# Reading a nanobody interface with TrmO

The starting design is a 118-residue nanobody set against TrmO, a tRNA (N6-threonylcarbamoyladenosine(37)-N6)-methyltransferase from Methanobacteriaceae. Every structure and outcome here comes from computation, with no laboratory measurement behind it.

Target sequence: MKSNLRDIMDEEIIFRPIGYVQSPYDDVDNMPKSTRQSGDVEAKMIINEEYIESMSSMKAGEEYMVLFYFHKSKGFKQRVPFMGNGPIKGLFSTHAPNRPNPIGVSTIRIKEIDGNVITFTGVDMLDGTPVLDIKDIL

Starting nanobody: QVQLVETGGGLVQAGGSLRLSCATSGFISSTDDVGWYRQAPGKERELVASIMLLDKTDYADSVKGRFTISRDNAKNTISLEMNSLKPDDTAVYYCNIYQASLGGKSNWGQGTQVTVSS

A model of the two together, with the target as the first chain:
Amino acid sequence: MKSNLRDIMDEEIIFRPIGYVQSPYDDVDNMPKSTRQSGDVEAKMIINEEYIESMSSMKAGEEYMVLFYFHKSKGFKQRVPFMGNGPIKGLFSTHAPNRPNPIGVSTIRIKEIDGNVITFTGVDMLDGTPVLDIKDIL
Amino acid sequence: QVQLVETGGGLVQAGGSLRLSCATSGFISSTDDVGWYRQAPGKERELVASIMLLDKTDYADSVKGRFTISRDNAKNTISLEMNSLKPDDTAVYYCNIYQASLGGKSNWGQGTQVTVSS
């Protein structure tokens, strides 16, 4: 018996984090909790040790694409203001974090790799952000 | 909180040029969307130009071919080069950073006045 496309659309697709982010940013609200600083603000990705061999070709100074989960996002609207205050657009034409599947995409520059710990700059992510995947740039 | 300071505004004759600059108090994240908005007296704020992921740029129809947005990550700056200025371009221009990774937080500068005389 082959499943049809309707059955595929009813299935859950389960992703498990490959690691998580440590950073000084712990709050999505407008109340001050942390600040973006001038200069090189560092964050760390702690990759599950089972994936150390998958990191084996990564080097300091290189850029990588990171897919991550907006773990504090709740709900979504299908039409939203572009960049928070711009023209109303369909959600998929924006980077709003409140989405059906709140997956974020960023590029990072690696500063240092120590075992399963990647120190990186250039991206502010909330502390505890689950990392879903890492890919070579482009 | 990210502080944004716009500079480069002023009085210019129609057909002239200006270059606006936005200095940020920190780096510009790869998850950030950056842009320039403007607000003329008695009008709503409108998007002028934006840069999104992979350097995708977008422009309001009224400024296409005349304005160019750019960013310089080494200097933590966002720029708007404005050519062939018209009196209808008269407005306060605002730099904006939208921080998707921080819950969709919008940060604004205080603006710089651009006045285009006929």

Residues are numbered sequentially along each chain, without an antibody numbering scheme. The nanobody's CDR1 lies against the target's Arg36, Thr107 and Gly122 to Asp124. CDR2 and the nearby framework cover the target's Phe82 and Pro87, while CDR3 reaches its Tyr25, Met83, His95 and Leu126. All mutations are in the nanobody, and each round starts from the best design so far.

## Round 1: Ser30Thr

What does Ser30Thr do in CDR1? Predicted binding is about the same, so serine stays. Serine hydrogen-bonds to the target's Thr107 and makes a backbone bond with its Gly122. Threonine keeps bonds to both, rests against Thr107 and adds a bond to the target's Ser106. Either small hydroxyl side chain seems to serve.

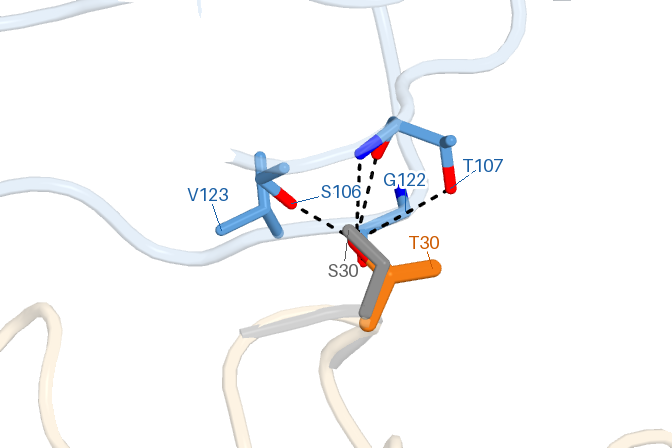
Ser30Thr beside the target's Ser106, Thr107 and Gly122, with the old side chain gray, the new one orange and target residues blue, as in all close-ups. Throughout, dashed lines are the polar contacts of just the one model drawn; the text counts only contacts that most of the models share.

## Round 2: Ser29Ala + Ser30Gly + Asp33Trp + Gly103Lys

How does Ser29Ala + Ser30Gly + Asp33Trp + Gly103Lys fare across CDR1 and CDR3? The variant is predicted to bind more weakly and is dropped. It has no reliable pose, so its contacts cannot be read. It removes the Ser30 hydroxyl that bonds to the target's Thr107 and the Asp33 carboxylate that bonds to its His95. Either loss could matter, but no single mutation can be blamed.

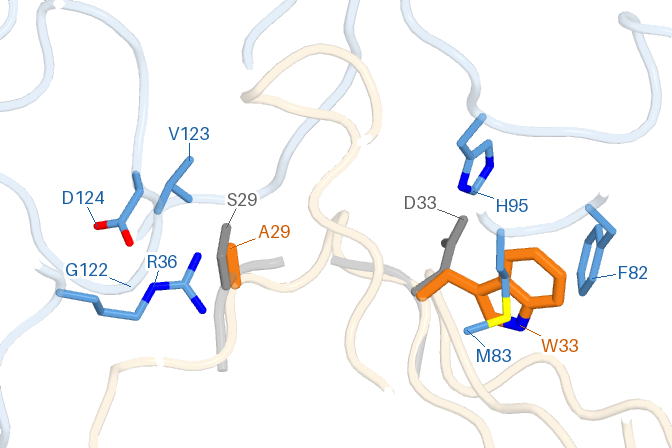
Asp33Trp and Ser29Ala, laid onto the earlier design's pose, near the target's Arg36, Met83, His95 and Asp124.

## Round 3: Ser101Gly

What follows from Ser101Gly in CDR3? The mutation is predicted to be tolerated, with no gain, and is not kept. Serine touches the target's Phe68 and hydrogen-bonds to the backbone of its Asp124, whereas glycine only brushes them. Those side-chain contacts appear dispensable.

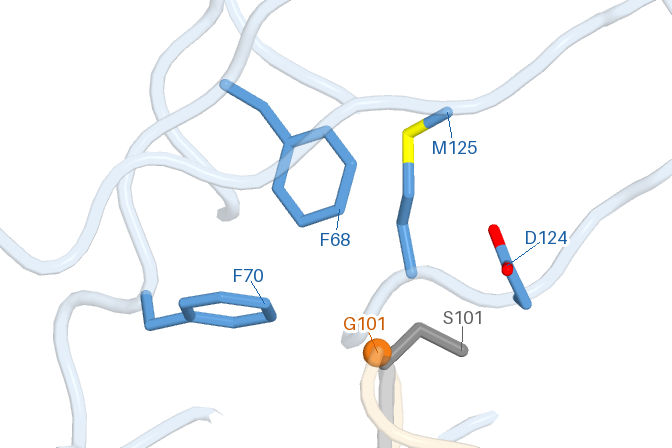
Ser101Gly near the target's Phe68, Phe70, Asp124 and Met125.

## Round 4: Gly26Ala

Does Gly26Ala in CDR1 make a difference? Predicted binding is essentially unchanged, and glycine remains. Glycine grazes the target's Arg36 and Gln37, and alanine has no consistent contact. Elsewhere, the nanobody's Asp58 loses its salt bridge to the target's Lys89 and its Lys105 gains a bond to the backbone of the target's Val28, with no net effect.

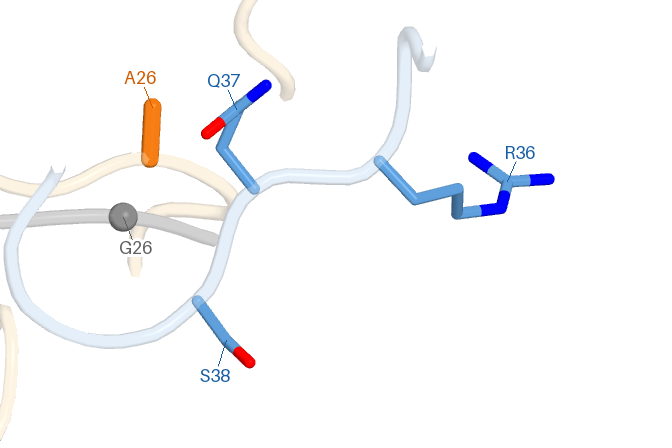
Gly26Ala near the target's Arg36, Gln37 and Ser38.

## Round 5: Thr31Lys

What happens with Thr31Lys in CDR1? Predicted binding is stronger, and this becomes the best design so far. Threonine only rests against the target's Ser106. Lysine forms a salt bridge with Glu63 on a target strand, hydrogen-bonds to the target's Thr107 and lies along Thr107 and Gly122. Its length and positive charge plausibly reach a partner that threonine cannot, though the pose also shifts and other contacts may contribute.

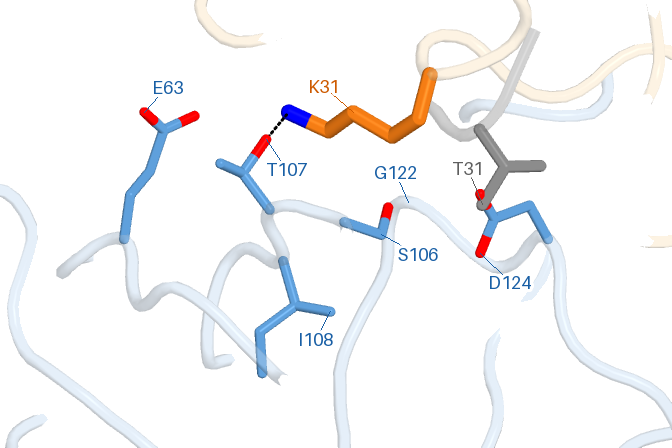
Thr31Lys near the target's Glu63, Thr107 and Gly122, with the old binder laid onto the new pose.

## Round 6: Ser106Asn

How does CDR3 respond to Ser106Asn? The variant is expected to be a much weaker binder and is discarded. The nanobody's serine hydrogen-bonds to the backbone of the target's Met83 and sits against its Gly84. With asparagine, no dependable pose emerges. A larger amide may not fit so close to this target loop.

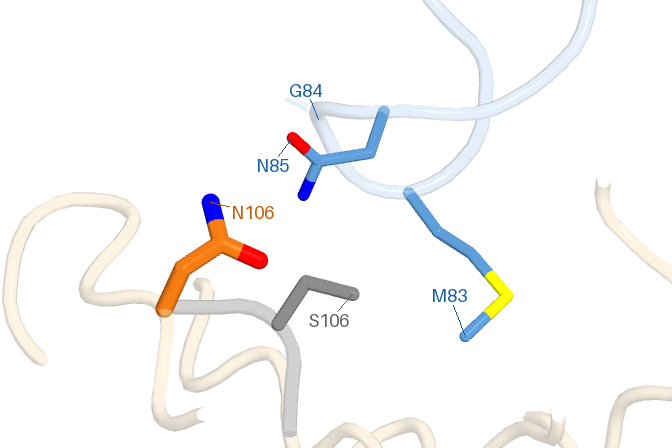
The nanobody's Ser106Asn beside the target's Met83, Gly84 and Asn85.

## Round 7: Gly103Arg

What is the effect of Gly103Arg in CDR3? It is predicted to diminish binding sharply, so glycine stays. Glycine only skims the target's Val28 and Pro97, and the arginine variant has no trustworthy pose to inspect. A long, positively charged side chain may be unwelcome here, which would also fit the lysine in round 2.

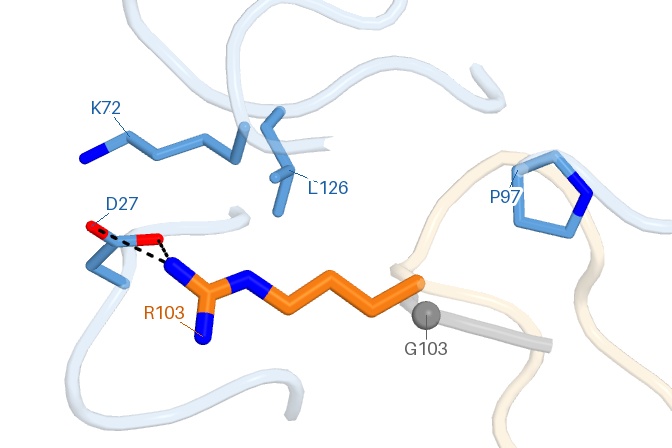
Gly103Arg near the target's Asp27, Lys72, Pro97 and Leu126.

## Round 8: Asp32Tyr + Asp55Gly + Asp58Trp + Ser101Gly

What comes of Asp32Tyr + Asp55Gly + Asp58Trp + Ser101Gly, spanning all three CDRs? The combination is predicted to boost binding, and all four mutations are carried forward.

The nanobody's Asp32 sits near the like-charged Asp124 of the target. Tyrosine removes that pairing, lies against the target's Gly122 and Asp124, and bonds to the backbone of its Val123. Asp58 has no stable contact by now, while tryptophan covers the target's nonpolar Phe82 and Pro87. Neither residue at position 55 engages the target, and Gly101 bonds to Asp124 through its backbone. Relieved repulsion and added aromatic packing are plausible causes, but the pose shifts and no mutation can take individual credit.

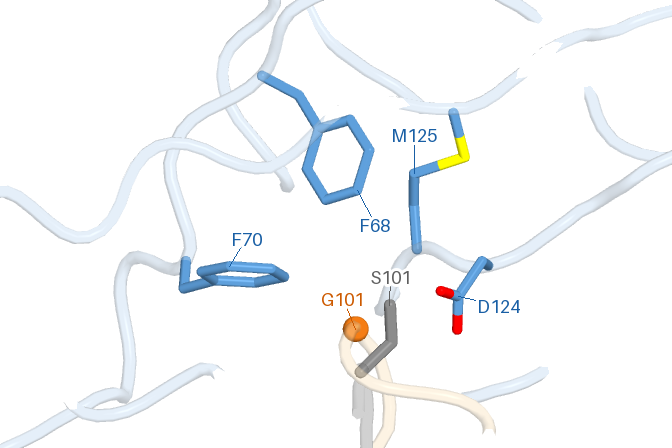
Ser101Gly near the target's Phe68, Phe70, Asp124 and Met125.

## Round 9: Phe27Ala

How does Phe27Ala play out in CDR1? Predicted binding holds about level, and phenylalanine is retained. Although the ring touches several target residues in the starting design, it has no persistent contact in the current pose. Alanine makes a backbone bond to the target's Asp40. The ring apparently contributes little at this stage.

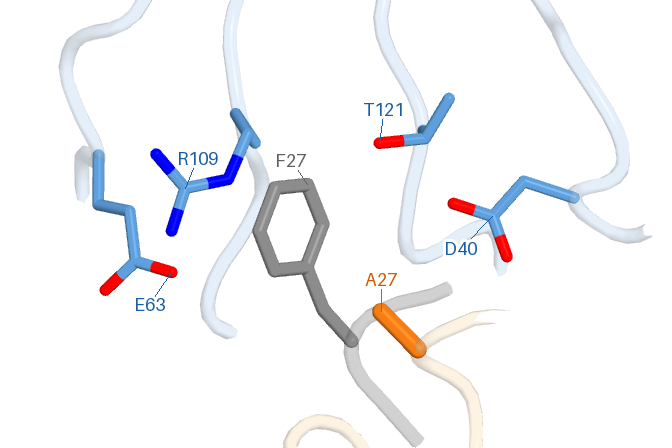
Phe27Ala near the target's Asp40, Glu63, Arg109 and Thr121.

## Round 10: Gly26Glu + Gly101Ala + Leu102Met + Gly103Ser

Where does Gly26Glu + Gly101Ala + Leu102Met + Gly103Ser leave the design? Predicted binding is weaker, and the set is rejected. In CDR1, Glu26 hardly reaches the target, much like glycine. In CDR3, Ala101 touches the target's Phe68 and Asp124 but loses the backbone bond to Asp124. Met102 keeps leucine's contacts with the target's Tyr25 and Leu126, and Ser103 meets its Val28. The nanobody's Lys31 also loses its salt bridge to Glu63. The lost polar contacts may outweigh the new ones, though the mutations cannot be separated.

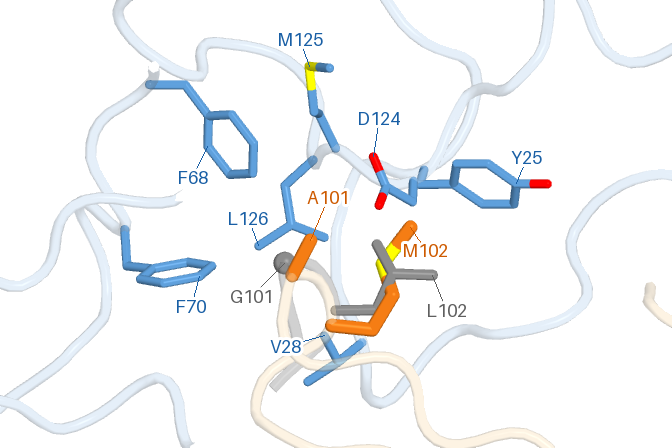
Leu102Met and Gly101Ala near the target's Tyr25, Phe68, Asp124 and Leu126.

## Round 11: Leu53Phe

What does Leu53Phe do in CDR2? The variant is predicted to bind more tightly and becomes the best design so far. Leucine makes no lasting contact, whereas phenylalanine settles against the target's His95 and its strand residues Val105 and Thr107. The larger, flat side chain probably covers surface that leucine leaves open. The nanobody's Gln99 also gains a hydrogen bond to the target's Tyr25.

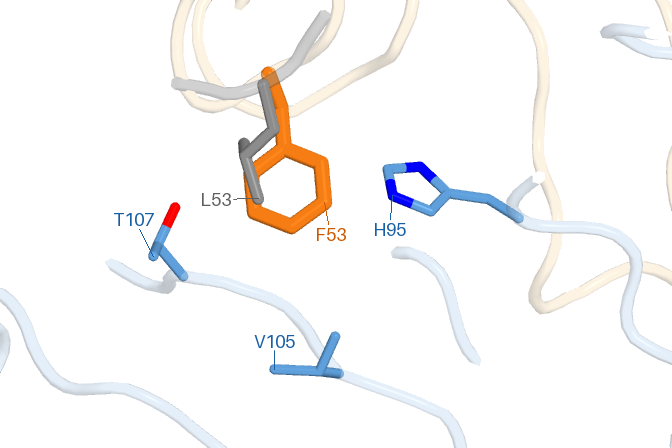
Leu53Phe beside the target's His95, Val105 and Thr107.

## Round 12: Ser50Gly

What is the result of Ser50Gly in CDR2? It is predicted to be severely damaging, so serine stays. Serine nestles against the target's Met83, which glycine scarcely reaches, and several distant contacts rearrange. Removing the side chain may leave a gap or loosen the nanobody's own structure, but the small local contact does not fully explain so large an effect.

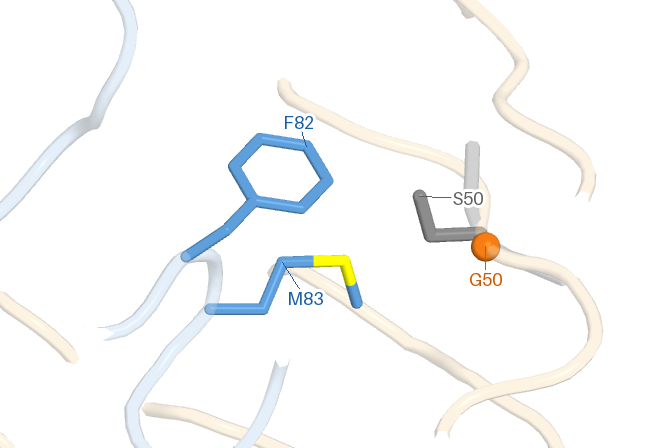
Ser50Gly beside the target's Phe82 and Met83.

## Round 13: Phe53Tyr

How does Phe53Tyr fare in CDR2? The variant is expected to be a weaker binder, and phenylalanine stays. Tyrosine still touches the target's His95 and adds a hydrogen bond to the backbone of its Val105, but gives up packing against Val105 and Thr107. The hydroxyl may displace the ring, at a cost the new bond does not repay.

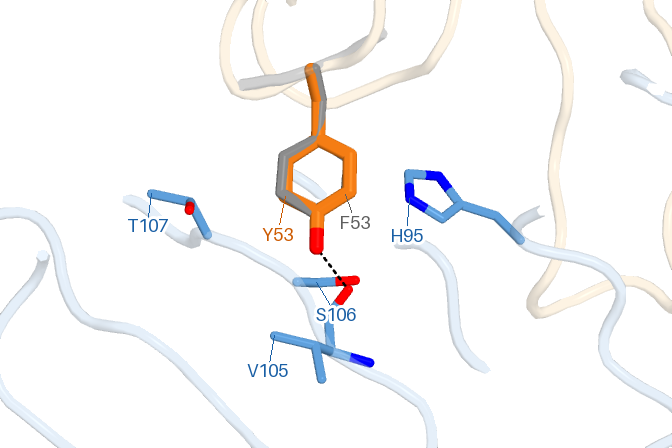
Phe53Tyr beside the target's His95, Val105, Ser106 and Thr107.

## Round 14: Ser50Phe

What happens with Ser50Phe in CDR2? Predicted binding is far weaker, and the mutation is dropped. Phenylalanine keeps serine's contact with the target's Met83 and adds its Phe82, yet the nanobody's Val2 and Gly26 lose their contacts with the target's Met31 and Gly39, respectively. The ring may be too bulky for the nanobody to seat properly. Together with round 12, this suggests a site that needs a side chain, but a small one.

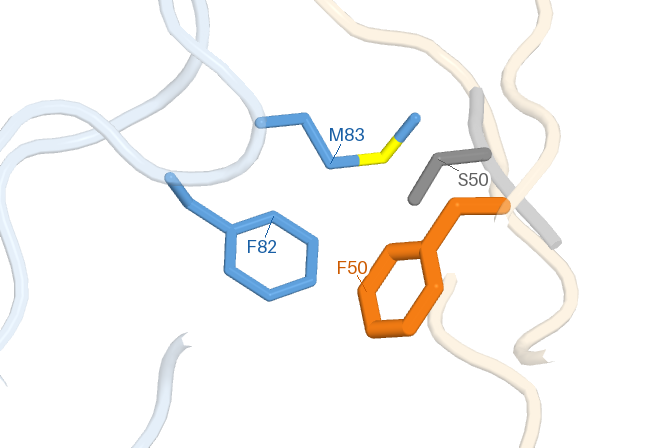
Ser50Phe beside the target's Phe82 and Met83.

## Round 15: Gly103Val

What does Gly103Val change in CDR3? Its predicted effect on binding is neutral, so glycine remains. Valine rests against the target's Val28, which glycine only grazes, without evident benefit. The position evidently accepts some bulk, so the arginine result in round 7 more likely reflects length or charge than a strict need for glycine.

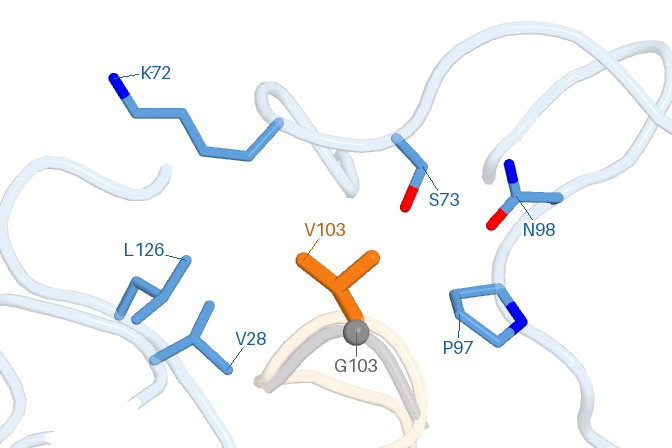
Gly103Val near the target's Val28, Lys72, Pro97 and Leu126.

## The final design

The best design overall comes from round 11 and carries Thr31Lys + Asp32Tyr + Leu53Phe + Asp55Gly + Asp58Trp + Ser101Gly. It is predicted to bind far more tightly than the starting nanobody, and its interface is modelled with confidence.

Final nanobody: QVQLVETGGGLVQAGGSLRLSCATSGFISSKYDVGWYRQAPGKERELVASIMFLGKTWYADSVKGRFTISRDNAKNTISLEMNSLKPDDTAVYYCNIYQAGLGGKSNWGQGTQVTVSS

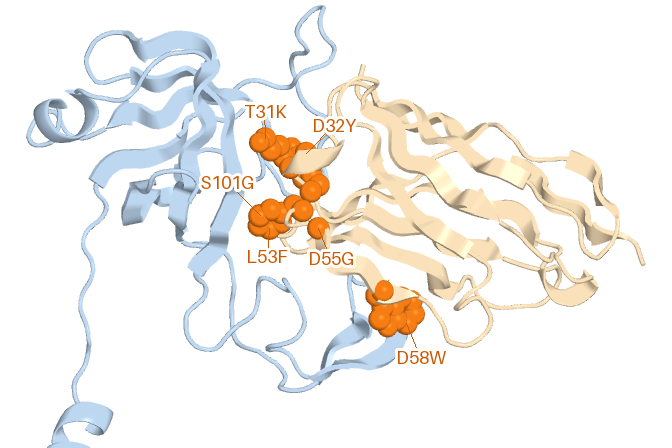
The whole final complex, with the target pale blue, the binder pale orange and side chains that differ from the start shown as orange spheres.

## What this target wants from a binder

The predictions favor a long, positive side chain at nanobody position 31, facing the target's Glu63, and a nonpolar ring at 53, against its His95, Val105 and Thr107. Each is supported by a single mutation. They also favor Tyr32 beside the target's Asp124 and Trp58 over its Phe82 and Pro87, though only as part of a group.

Serine is the preferred residue among those tried at nanobody positions 50 and 106, both near the target's loop from Met83 to Asn85. The nanobody's Asp33 against the target's His95, and its Leu102 against Tyr25 and Leu126, also support the modelled interface, but neither is tested alone.

The predictions argue against glycine or phenylalanine at 50, asparagine at 106, arginine at 103 and tyrosine at 53. Modest changes at 26, 27, 30 and 103 can be neutral. An extra contact is not enough by itself: the favored side chains match the target's local shape and charge.